The target was an isochorismatase-like domain-containing protein from Mycobacteriales, and the sequence used may represent one domain of it. The site lay across neighboring helices and the loops beside them. The binder was a 113-residue nanobody (VHH), numbered sequentially along its chain rather than by an antibody convention. All structures and binding effects below were model predictions, and experiments might show otherwise.

Target sequence: MTEYIYDPCGVVEVEALPMAPRVSSLLGLRLGVLSNTKWNAAKLLRATVRELADQGHTFASVTYYDKHHFSSDANAELISQIAAENDVGLTAIGDCGSCCSACVNDAVRLEEAGLPTVVIVTTEFEQEARLQRESRGMAGLEPAVATHPISSLTLEQLDGRAAEIAPQALRIWC

Starting nanobody: QVQLVESGGGLVQPGRSLRLSCAASGYDFSRVLMAWYRQAPGKQRELVASIFSDGDAVYADSVKGRFTISRDNGKNTVYLQMNSLKPEDTAVYYCNVGYRIYWGQGTQVTVSS

Modelled complex:
């Protein structure tokens, strides 16, 4: 929510926002997808993109990126590359303590670089996601939350998780 | 009003140095990425260097080892130290502050003998 402070002399100040500007539509946008390479992370991400397309939200391009280490933050070069090459971001999966912390940090850094980003975490790690984004100064960056677990699911079950995630992604980006 | 005020451009000989500055005002940008882009005539604008709020920096391959980006969060200012300048560095250099909609007017850097 944007807050205006009115001065009697007619000066309007807009509060600085730590998050990238939201978008009004996904049509024609380039989507950058960052997998932390945990089991089923890439499959969930692809299922989510497919679900969005099935609902009529087709991107001009979808580019997939991987981290080297799922428990580590993405390096600055990768974050900068994704932010420069795309218009919105999607990253997964926060389904353990360290991977949730790293994924949320990656989303915070993508937002810092001007890329409105959805980070997927599971119901078991919502509190860890909150603590991480608060500690990084971006308390308002709500994650998309999928029912835990992810790593043991079949492809069909992942489609169900994608259906949970897609509407949340739309709200977070837009 | 967001304002980005760039300075430090000019005409220099190859091998020399320039330091660009960009003072940002109108917001507290201490928590956003700040960056320098450049655009040569007839080419697309390209990222030169960027710096995160914690000082972590990224460079285009063409400038690594020659250019250094830095920031002073207390002044909302980003700098680009450009050493060992080459003719291919000739471009208009633009300041950008994390959000794709805030750009400076640009400062010309010309490297020529």
């Amino acid at each position: 929510m944007t807050e205006y402070i009115y001065d009697p002399c007619g000066v309007v100040e807009v509060e600085a926002l730590p998050m990238a500007p939201r978008v009004s539509s996904l049509l024609g946008l380039r989507l950058g997808v960052l997998s932390n390479t945990k089991w089923n992370a890439a499959k969930l991400l692809r299922a989510t993109v497919r679900e969005l397309a099935d609902q009529g939200h087709t991107f001009a391009s979808v580019t997939y990126y991987d981290k080297h280490h799922f428990s580590s933050d993405a390096n600055a070069e990768l974050i900068s590359q994704i932010a420069a090459e795309n218009d919105v971001g999607l990253t997964a999966i926060g389904d353990c303590g360290s991977c949730c912390s790293a994924c949320v940090n990656d989303a915070v850094r993508l937002e810092e670089a001007g890329l409105p980003t959805v980070v997927i975490v599971t119901t078991e790690f919502e509190q860890e996601a909150r603590l991480q984004r608060e500690s990084r100064g971006m308390a308002g960056l709500e994650p998309a939350v999928a029912t835990h677990p992810i790593s043991s699911l079949t492809l069909e079950q992942l489609d169900g998780r994608a259906a949970e995630i897609a509407p949340q992604a739309l709200r977070i980006w837009c | 009003q967001v304002q980005l005020v760039e300075s430090g451009g000019g005409l220099v000989q190859p091998g020399r140095s320039l330091r660009l500055s960009c003072a940002a005002s109108g917001y507290d940008f201490s928590r956003v990425l700040m960056a320098w882009y450049r655009q040569a005539p007839g080419k697309q604008r390209e990222l030169v260097a960027s710096i995160f709020s914690d000082g972590d920096a990224v460079y285009a391959d063409s400038v690594k080892g020659r250019f250094t980006i830095s920031r002073d969060n207390g002044k909302n200012t980003v700098y680009l130290q450009m050493n060992s300048l080459k003719p291919e560095d000739t471009a208009v250099y633009y300041c950008n502050v994390g959000y794709r909609i805030y750009w400076g007017q640009g400062t010309q850097v010309t490297v020529s003998s």

## Design 1: R31Q/R100V

In the starting nanobody, R31 of CDR1 rested against target P18. R100 of CDR3 formed a salt bridge with target D87 and hydrogen bonds to the backbone of A83 and N86, but lay near the like-charged R30. With R31Q/R100V, the design ranked far lower than the start. It could not be placed reliably on the target. Valine cannot supply arginine's polar contacts, although either change could have been responsible.

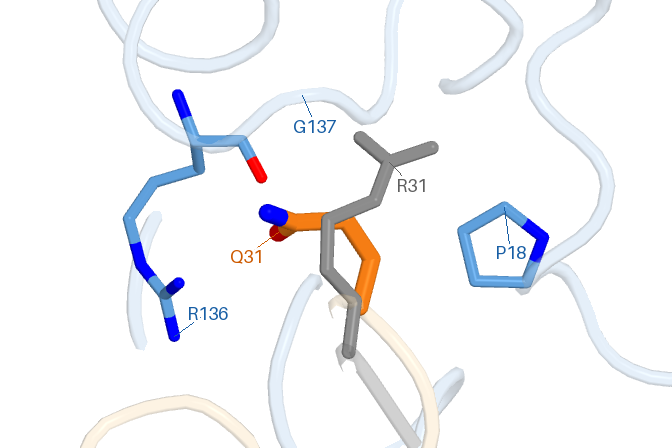
R31Q is shown with target P18, R136 and G137, with the old side chain in gray, the new one in orange and target residues in blue. In every panel, a dashed line is a polar contact in that particular model; only those that persist from model to model count as bonds in the text.

## Design 2: Y27D/L33E

Both changes fell in CDR1. Y27 grazed target V14 and A16, while L33 packed against target E112 and A113 and shared a backbone hydrogen bond with E112. Predicted binding was greatly reduced, and no dependable binding mode emerged. A glutamate beside target E112 would plausibly be repelled, but its effect was not separated from that of Y27D.

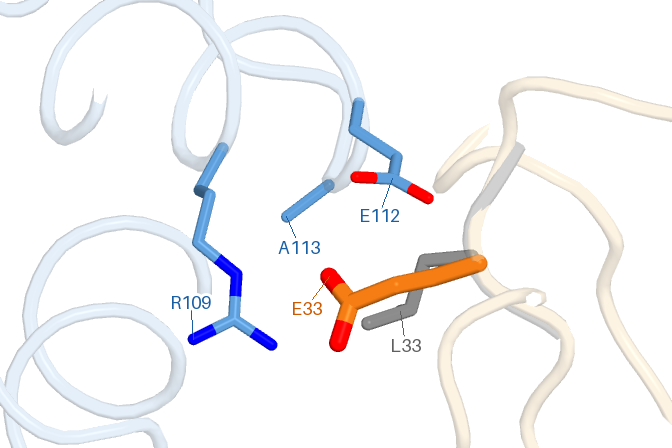
L33E is laid onto the earlier pose, with target R109, E112 and A113.

## Design 3: F52W

F52 of CDR2 lay against target A76, I79, R109 and E112. The tryptophan variant was predicted to bind worse. Its ring exchanged A76 for S80 and hydrogen-bonded to the R109 backbone, and binder I101 reached target P21. However, binder S53 lost its backbone hydrogen bond to E112, suggesting that the larger ring fitted only by disturbing its neighbor.

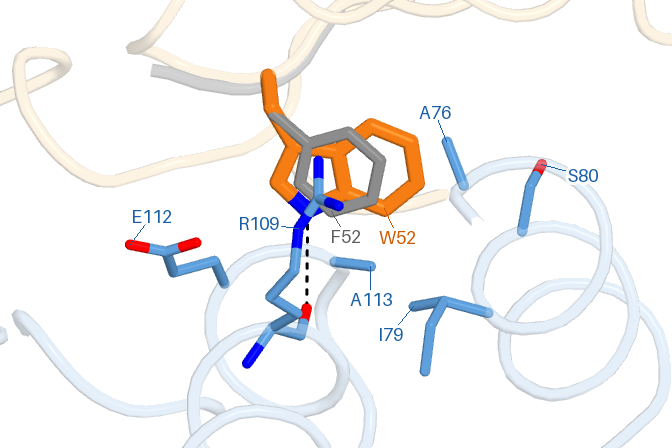
F52W is shown among target A76, I79, S80, R109, E112 and A113.

## Design 4: R31H/S50T

R31, which contacted target P18, became histidine, and S50 of CDR2, at the edge of target S80, became threonine. The design was expected to be a much weaker binder. Its position on the target was uncertain, so no contacts could explain the result.

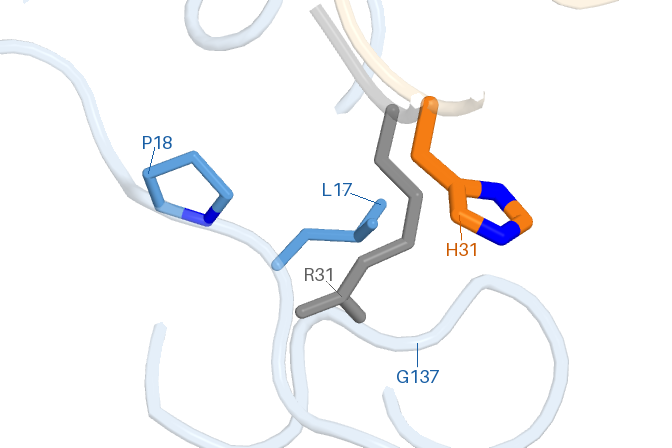
R31H is shown near target L17, P18 and G137.

## Design 5: G98A/Y99F

In CDR3, G98 shared a backbone hydrogen bond with target G114. Y99 lay along target M19, A20 and P21 and hydrogen-bonded to the backbone of L17 and M19. The G98A/Y99F design ranked higher and replaced the start as the best design so far.

A98 now packed against target A113, and F99 had left the loop for the helical surface of S80, A83, A84 and A113. Such small side chains leave room for a flat, nonpolar ring, and covering them probably outweighed the lost hydrogen bonds. The gain belonged to the pair, since neither change was made alone.

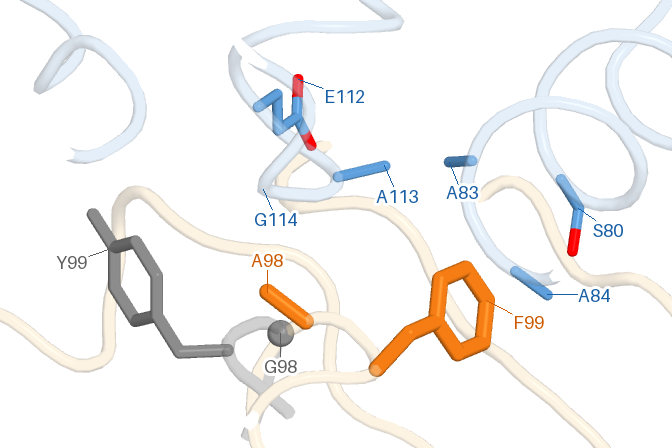
G98A/Y99F is shown with the old binder laid onto the new pose, beside target S80, A83, A84, E112, A113 and G114.

## Design 6: F52R/F99I

This design replaced F52, on target A76, I79, R109 and E112, and F99, on the alanine-rich patch. It was predicted to bind far worse than design 5 and had no credible placement. Removing both rings probably cost much nonpolar packing, and the arginine may also have been repelled by target R109.

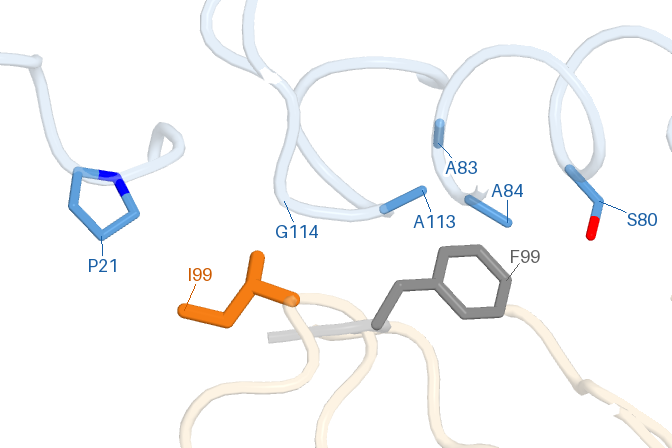
F99I is laid onto the earlier pose, with target P21, S80, A83, A84, A113 and G114.

## Design 7: D56N/R100S

D56 of CDR2 formed a salt bridge with target R109, whereas R100 by now only skimmed target N86, D87, G114 and L115. Predicted binding was reduced by D56N/R100S. The nanobody shifted, leaving N56 in faint contact with A76 and R109 and S100 with no lasting partner. Binder F52 gained target S80, while binder R31 lost target L17. The missing salt bridge was a likely contributor, though both positions had changed.

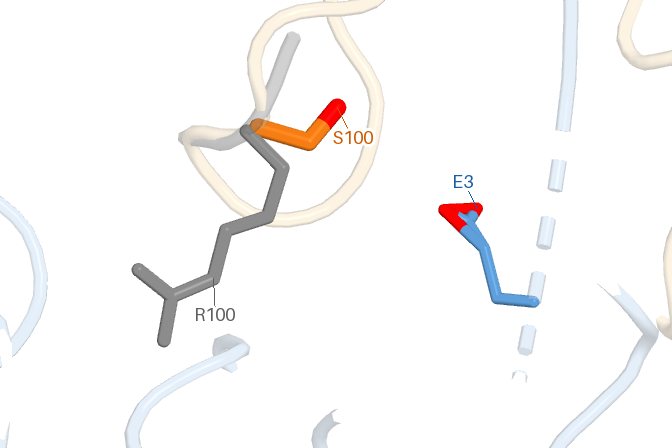
R100S is shown with the old binder laid onto the new pose, together with target E3.

## Design 8: S53D

S53 of CDR2 hydrogen-bonded to target E112 through both its backbone and its side chain. With aspartate there, the design ranked far lower. The new carboxylate lay close to that of E112, the pose moved, and binder R31 came away from target P18. Repulsion between the acids was the likeliest cause.

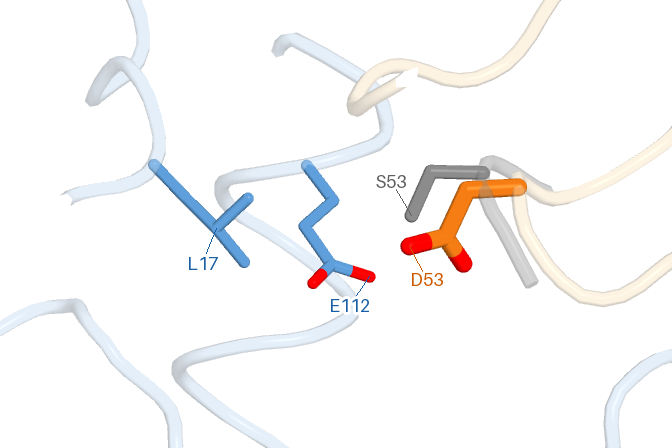
S53D is shown with target L17 and E112.

## Design 9: F29L/F99G

F29 of CDR1 had no persistent target contact, while F99 covered target S80, A83, A84 and A113. A much weaker binder was expected from F29L/F99G. L29 likewise stayed clear of the target, and G99 only brushed P21, A113 and G114. Binder R100 gained a hydrogen bond to the target M19 backbone, but binder S50 lost one to target S80. Glycine left the patch uncovered, which probably mattered, although an internal effect of F29L remained possible.

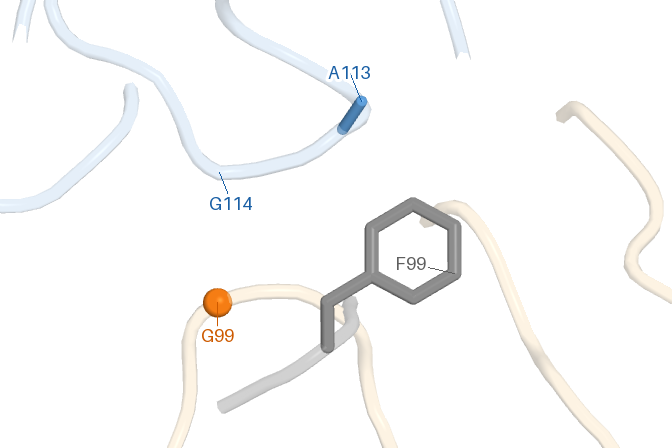
F99G is shown with the old binder laid onto the new pose, near target A113 and G114.

## Design 10: D56F

D56, a salt-bridge partner of target R109, was replaced by phenylalanine. The design ranked lower than design 5. The ring packed against target A76, but this apparently did not repay the lost charge pair. Together with design 7, this pointed to a preference for an acid here.

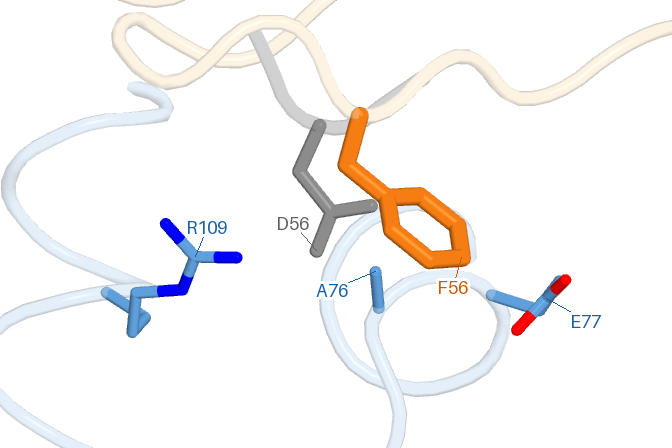
D56F is shown beside target A76, E77 and R109.

## Design 11: F99S

Serine replaced the F99 ring that lay over target S80 and the nearby alanines. Predicted binding was sharply reduced. S99 made only glancing contact with target P21 and G114, and the nanobody moved, separating binder R31 from target L17 and breaking the hydrogen bond from binder S50 to target S80. As a single change, this suggested that the ring helped hold the wider interface in place.

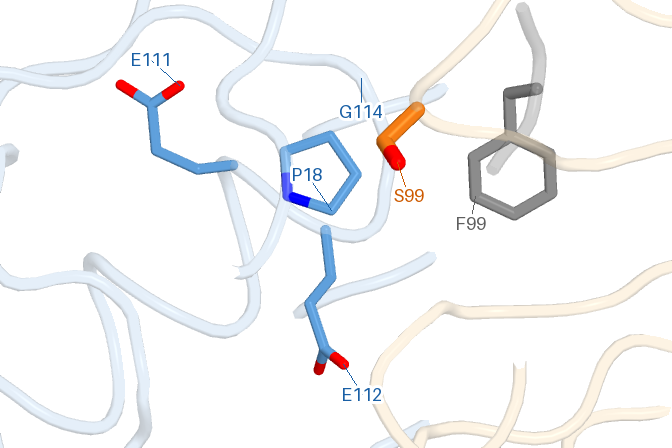
F99S is shown with the old binder laid onto the new pose, with target P18, E111, E112 and G114.

## Design 12: M34R

M34, at the end of CDR1, had no sustained contact with the target. The arginine variant was predicted to bind better and became the best design so far. R34 did not engage the target either, although binder F52 added a contact with target S80. The effect may have been indirect, and the contacts did not really explain it.

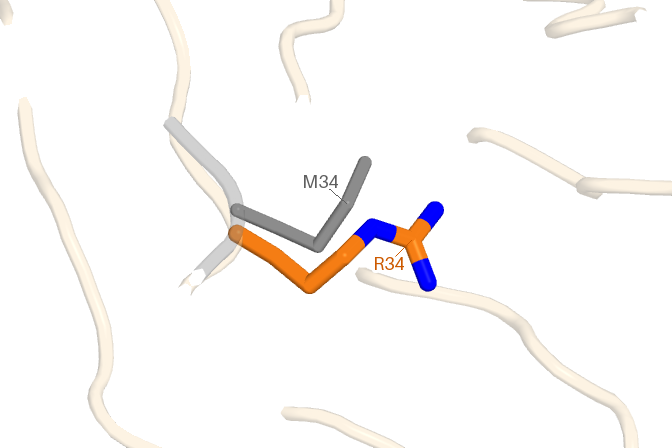
M34R is shown alone, with no target residue close enough to draw.

## Design 13: L33I/F52Q

L33 rested on target A113 and kept its backbone hydrogen bond with E112, while F52 spanned target A76, I79, S80, R109 and E112. The L33I/F52Q design ranked far below design 12, and no reliable complex was obtained. Glutamine is a poor substitute for a broad nonpolar ring, and isoleucine's branch near the backbone might have disturbed the hydrogen bond. Their effects could not be separated.

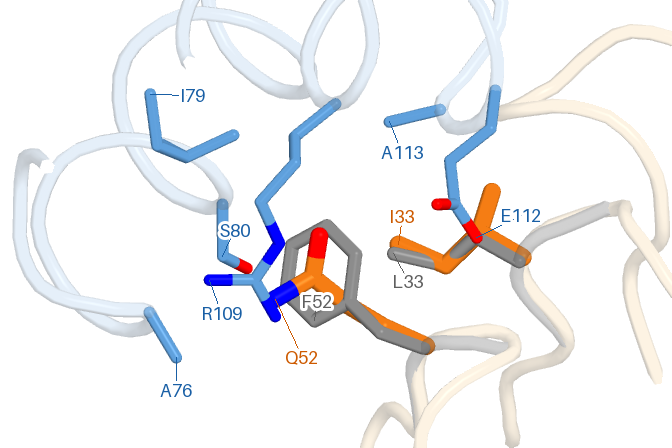
L33I/F52Q is laid onto the earlier pose, with target A76, I79, S80, R109, E112 and A113.

## Design 14: F29L/F99I

Leucine again replaced F29, which lacked a stable target contact, and isoleucine replaced F99 on the alanine-rich patch. The result was expected to be a far weaker binder. L29 remained unengaged, and I99 packed only against target A83. Binder L33 gained target E112, but binder D28 approached the like-charged target E15. Binder S50 and F52 lost their contacts with target S80, as did D56 with target A76. Hydrophobicity alone seemed insufficient at position 99, though F29L may have contributed.

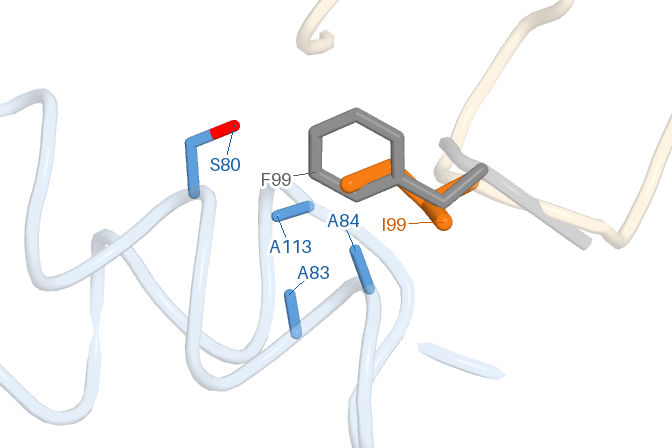
F99I is shown with target S80, A83, A84 and A113.

## Design 15: V32S/F99W

V32 of CDR1, which leaned on target P18, became serine, and F99, over target S80, A83, A84 and A113, became tryptophan. The design was predicted to bind much worse. S32 scarcely reached P18 and E112. In a shifted pose, W99 lay along target P18 to P21, A113 and G114 and hydrogen-bonded to the E112 backbone. Binder L33 lost its own backbone bond to E112, and binder S50 and F52 lost target S80. The bulkier ring may not have fitted phenylalanine's place, but V32S also removed packing.

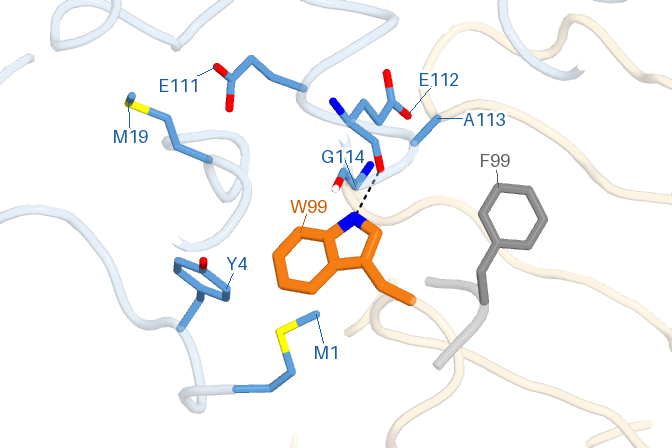
F99W is shown with the old binder laid onto the new pose, among target M1, Y4, M19, E111, E112, A113 and G114.

## Design 16: F52V/D54N

Both changes lay in CDR2, where F52 covered the surface around target I79 and D54 formed a salt bridge with target R109. Predicted binding was greatly reduced. The nanobody adopted a different pose, with V52 against target F125 and N54 just reaching E124. Losing the ring and the charge together probably left too little to hold CDR2 at its site.

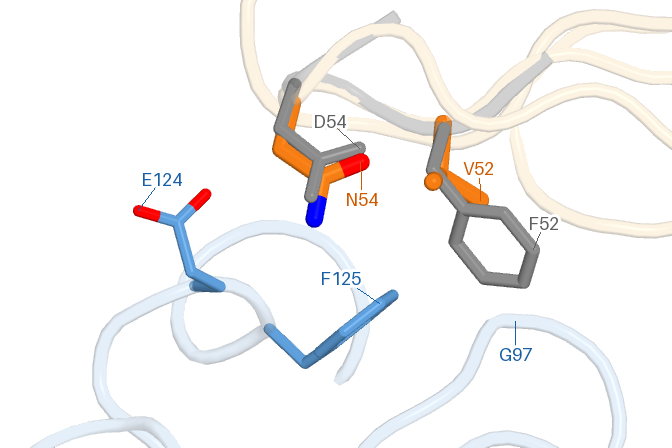
F52V/D54N is shown with the old binder laid onto the new pose, near target G97, E124 and F125.

## Design 17: S53P/R100H

S53 hydrogen-bonded to target E112, and R100 sat near the positive charge of target R30. The S53P/R100H design ranked higher than design 12, and both changes were kept. P53 packed against E112, while binder F52 gave up that contact. H100 hydrogen-bonded to the backbone of target A83 and N86 and rested on A84.

A mostly neutral histidine plausibly eased the repulsion from R30, and proline may have stiffened CDR2, though neither was tested alone. Serine's hydrogen bonds appeared dispensable, supporting charge as the problem with S53D.

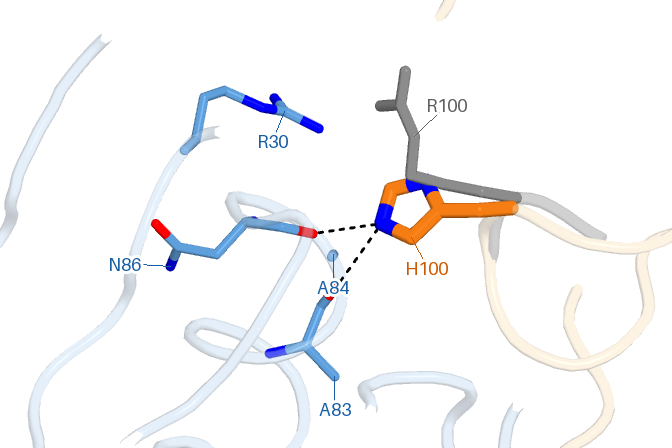
R100H is shown with the old binder laid onto the new pose, beside target R30, A83, A84 and N86.

## The final design

Design 17 was the best overall. It carried M34R/S53P/G98A/Y99F/R100H, ranked far higher than the start and had a confidently predicted interface.

Final nanobody: QVQLVESGGGLVQPGRSLRLSCAASGYDFSRVLRAWYRQAPGKQRELVASIFPDGDAVYADSVKGRFTISRDNGKNTVYLQMNSLKPEDTAVYYCNVAFHIYWGQGTQVTVSS

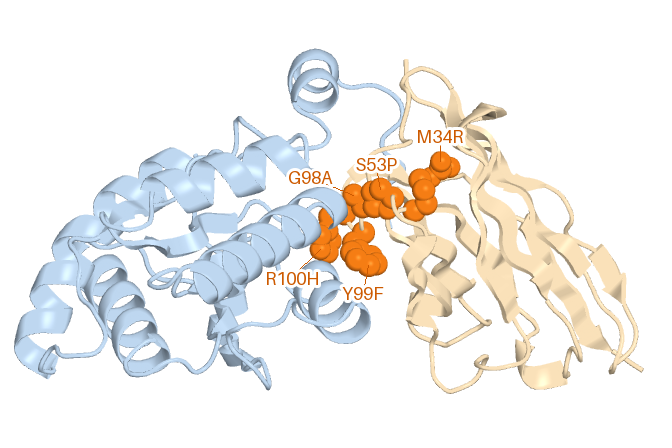
The whole final complex is shown with the target in pale blue, the binder in pale orange and the side chains that differ from the start as orange spheres.

## What the predictions favored

The predictions favored two phenylalanines on the target's helices: binder F52 over A76, I79, S80 and R109, and binder F99 over S80, A83, A84 and A113. Every design that replaced either ranked lower, whether the substitute was smaller, polar or bulkier, although only F52W and F99S were tested alone. Binder A98 and V58 extended the packing, and S50 hydrogen-bonded to target S80.

Around these rings, the predictions favored matching the target's charges. Acids at binder positions 54 and 56 paired with target R109, with the clearer evidence at 56. Target E112 was best met by the backbone of binder L33 and an uncharged residue at 53, finally proline. Near target R30, histidine at 100 supplied hydrogen bonds without arginine's full charge. In CDR1, Y27, F29, R31 and V32 covered the target stretch from V14 to P18, though none was varied alone, and R34 helped for reasons that remained unclear.

The changes to avoid, according to the predictions, were shrinking or enlarging either ring, neutralizing the acids facing target R109, and placing a negative charge beside target E112.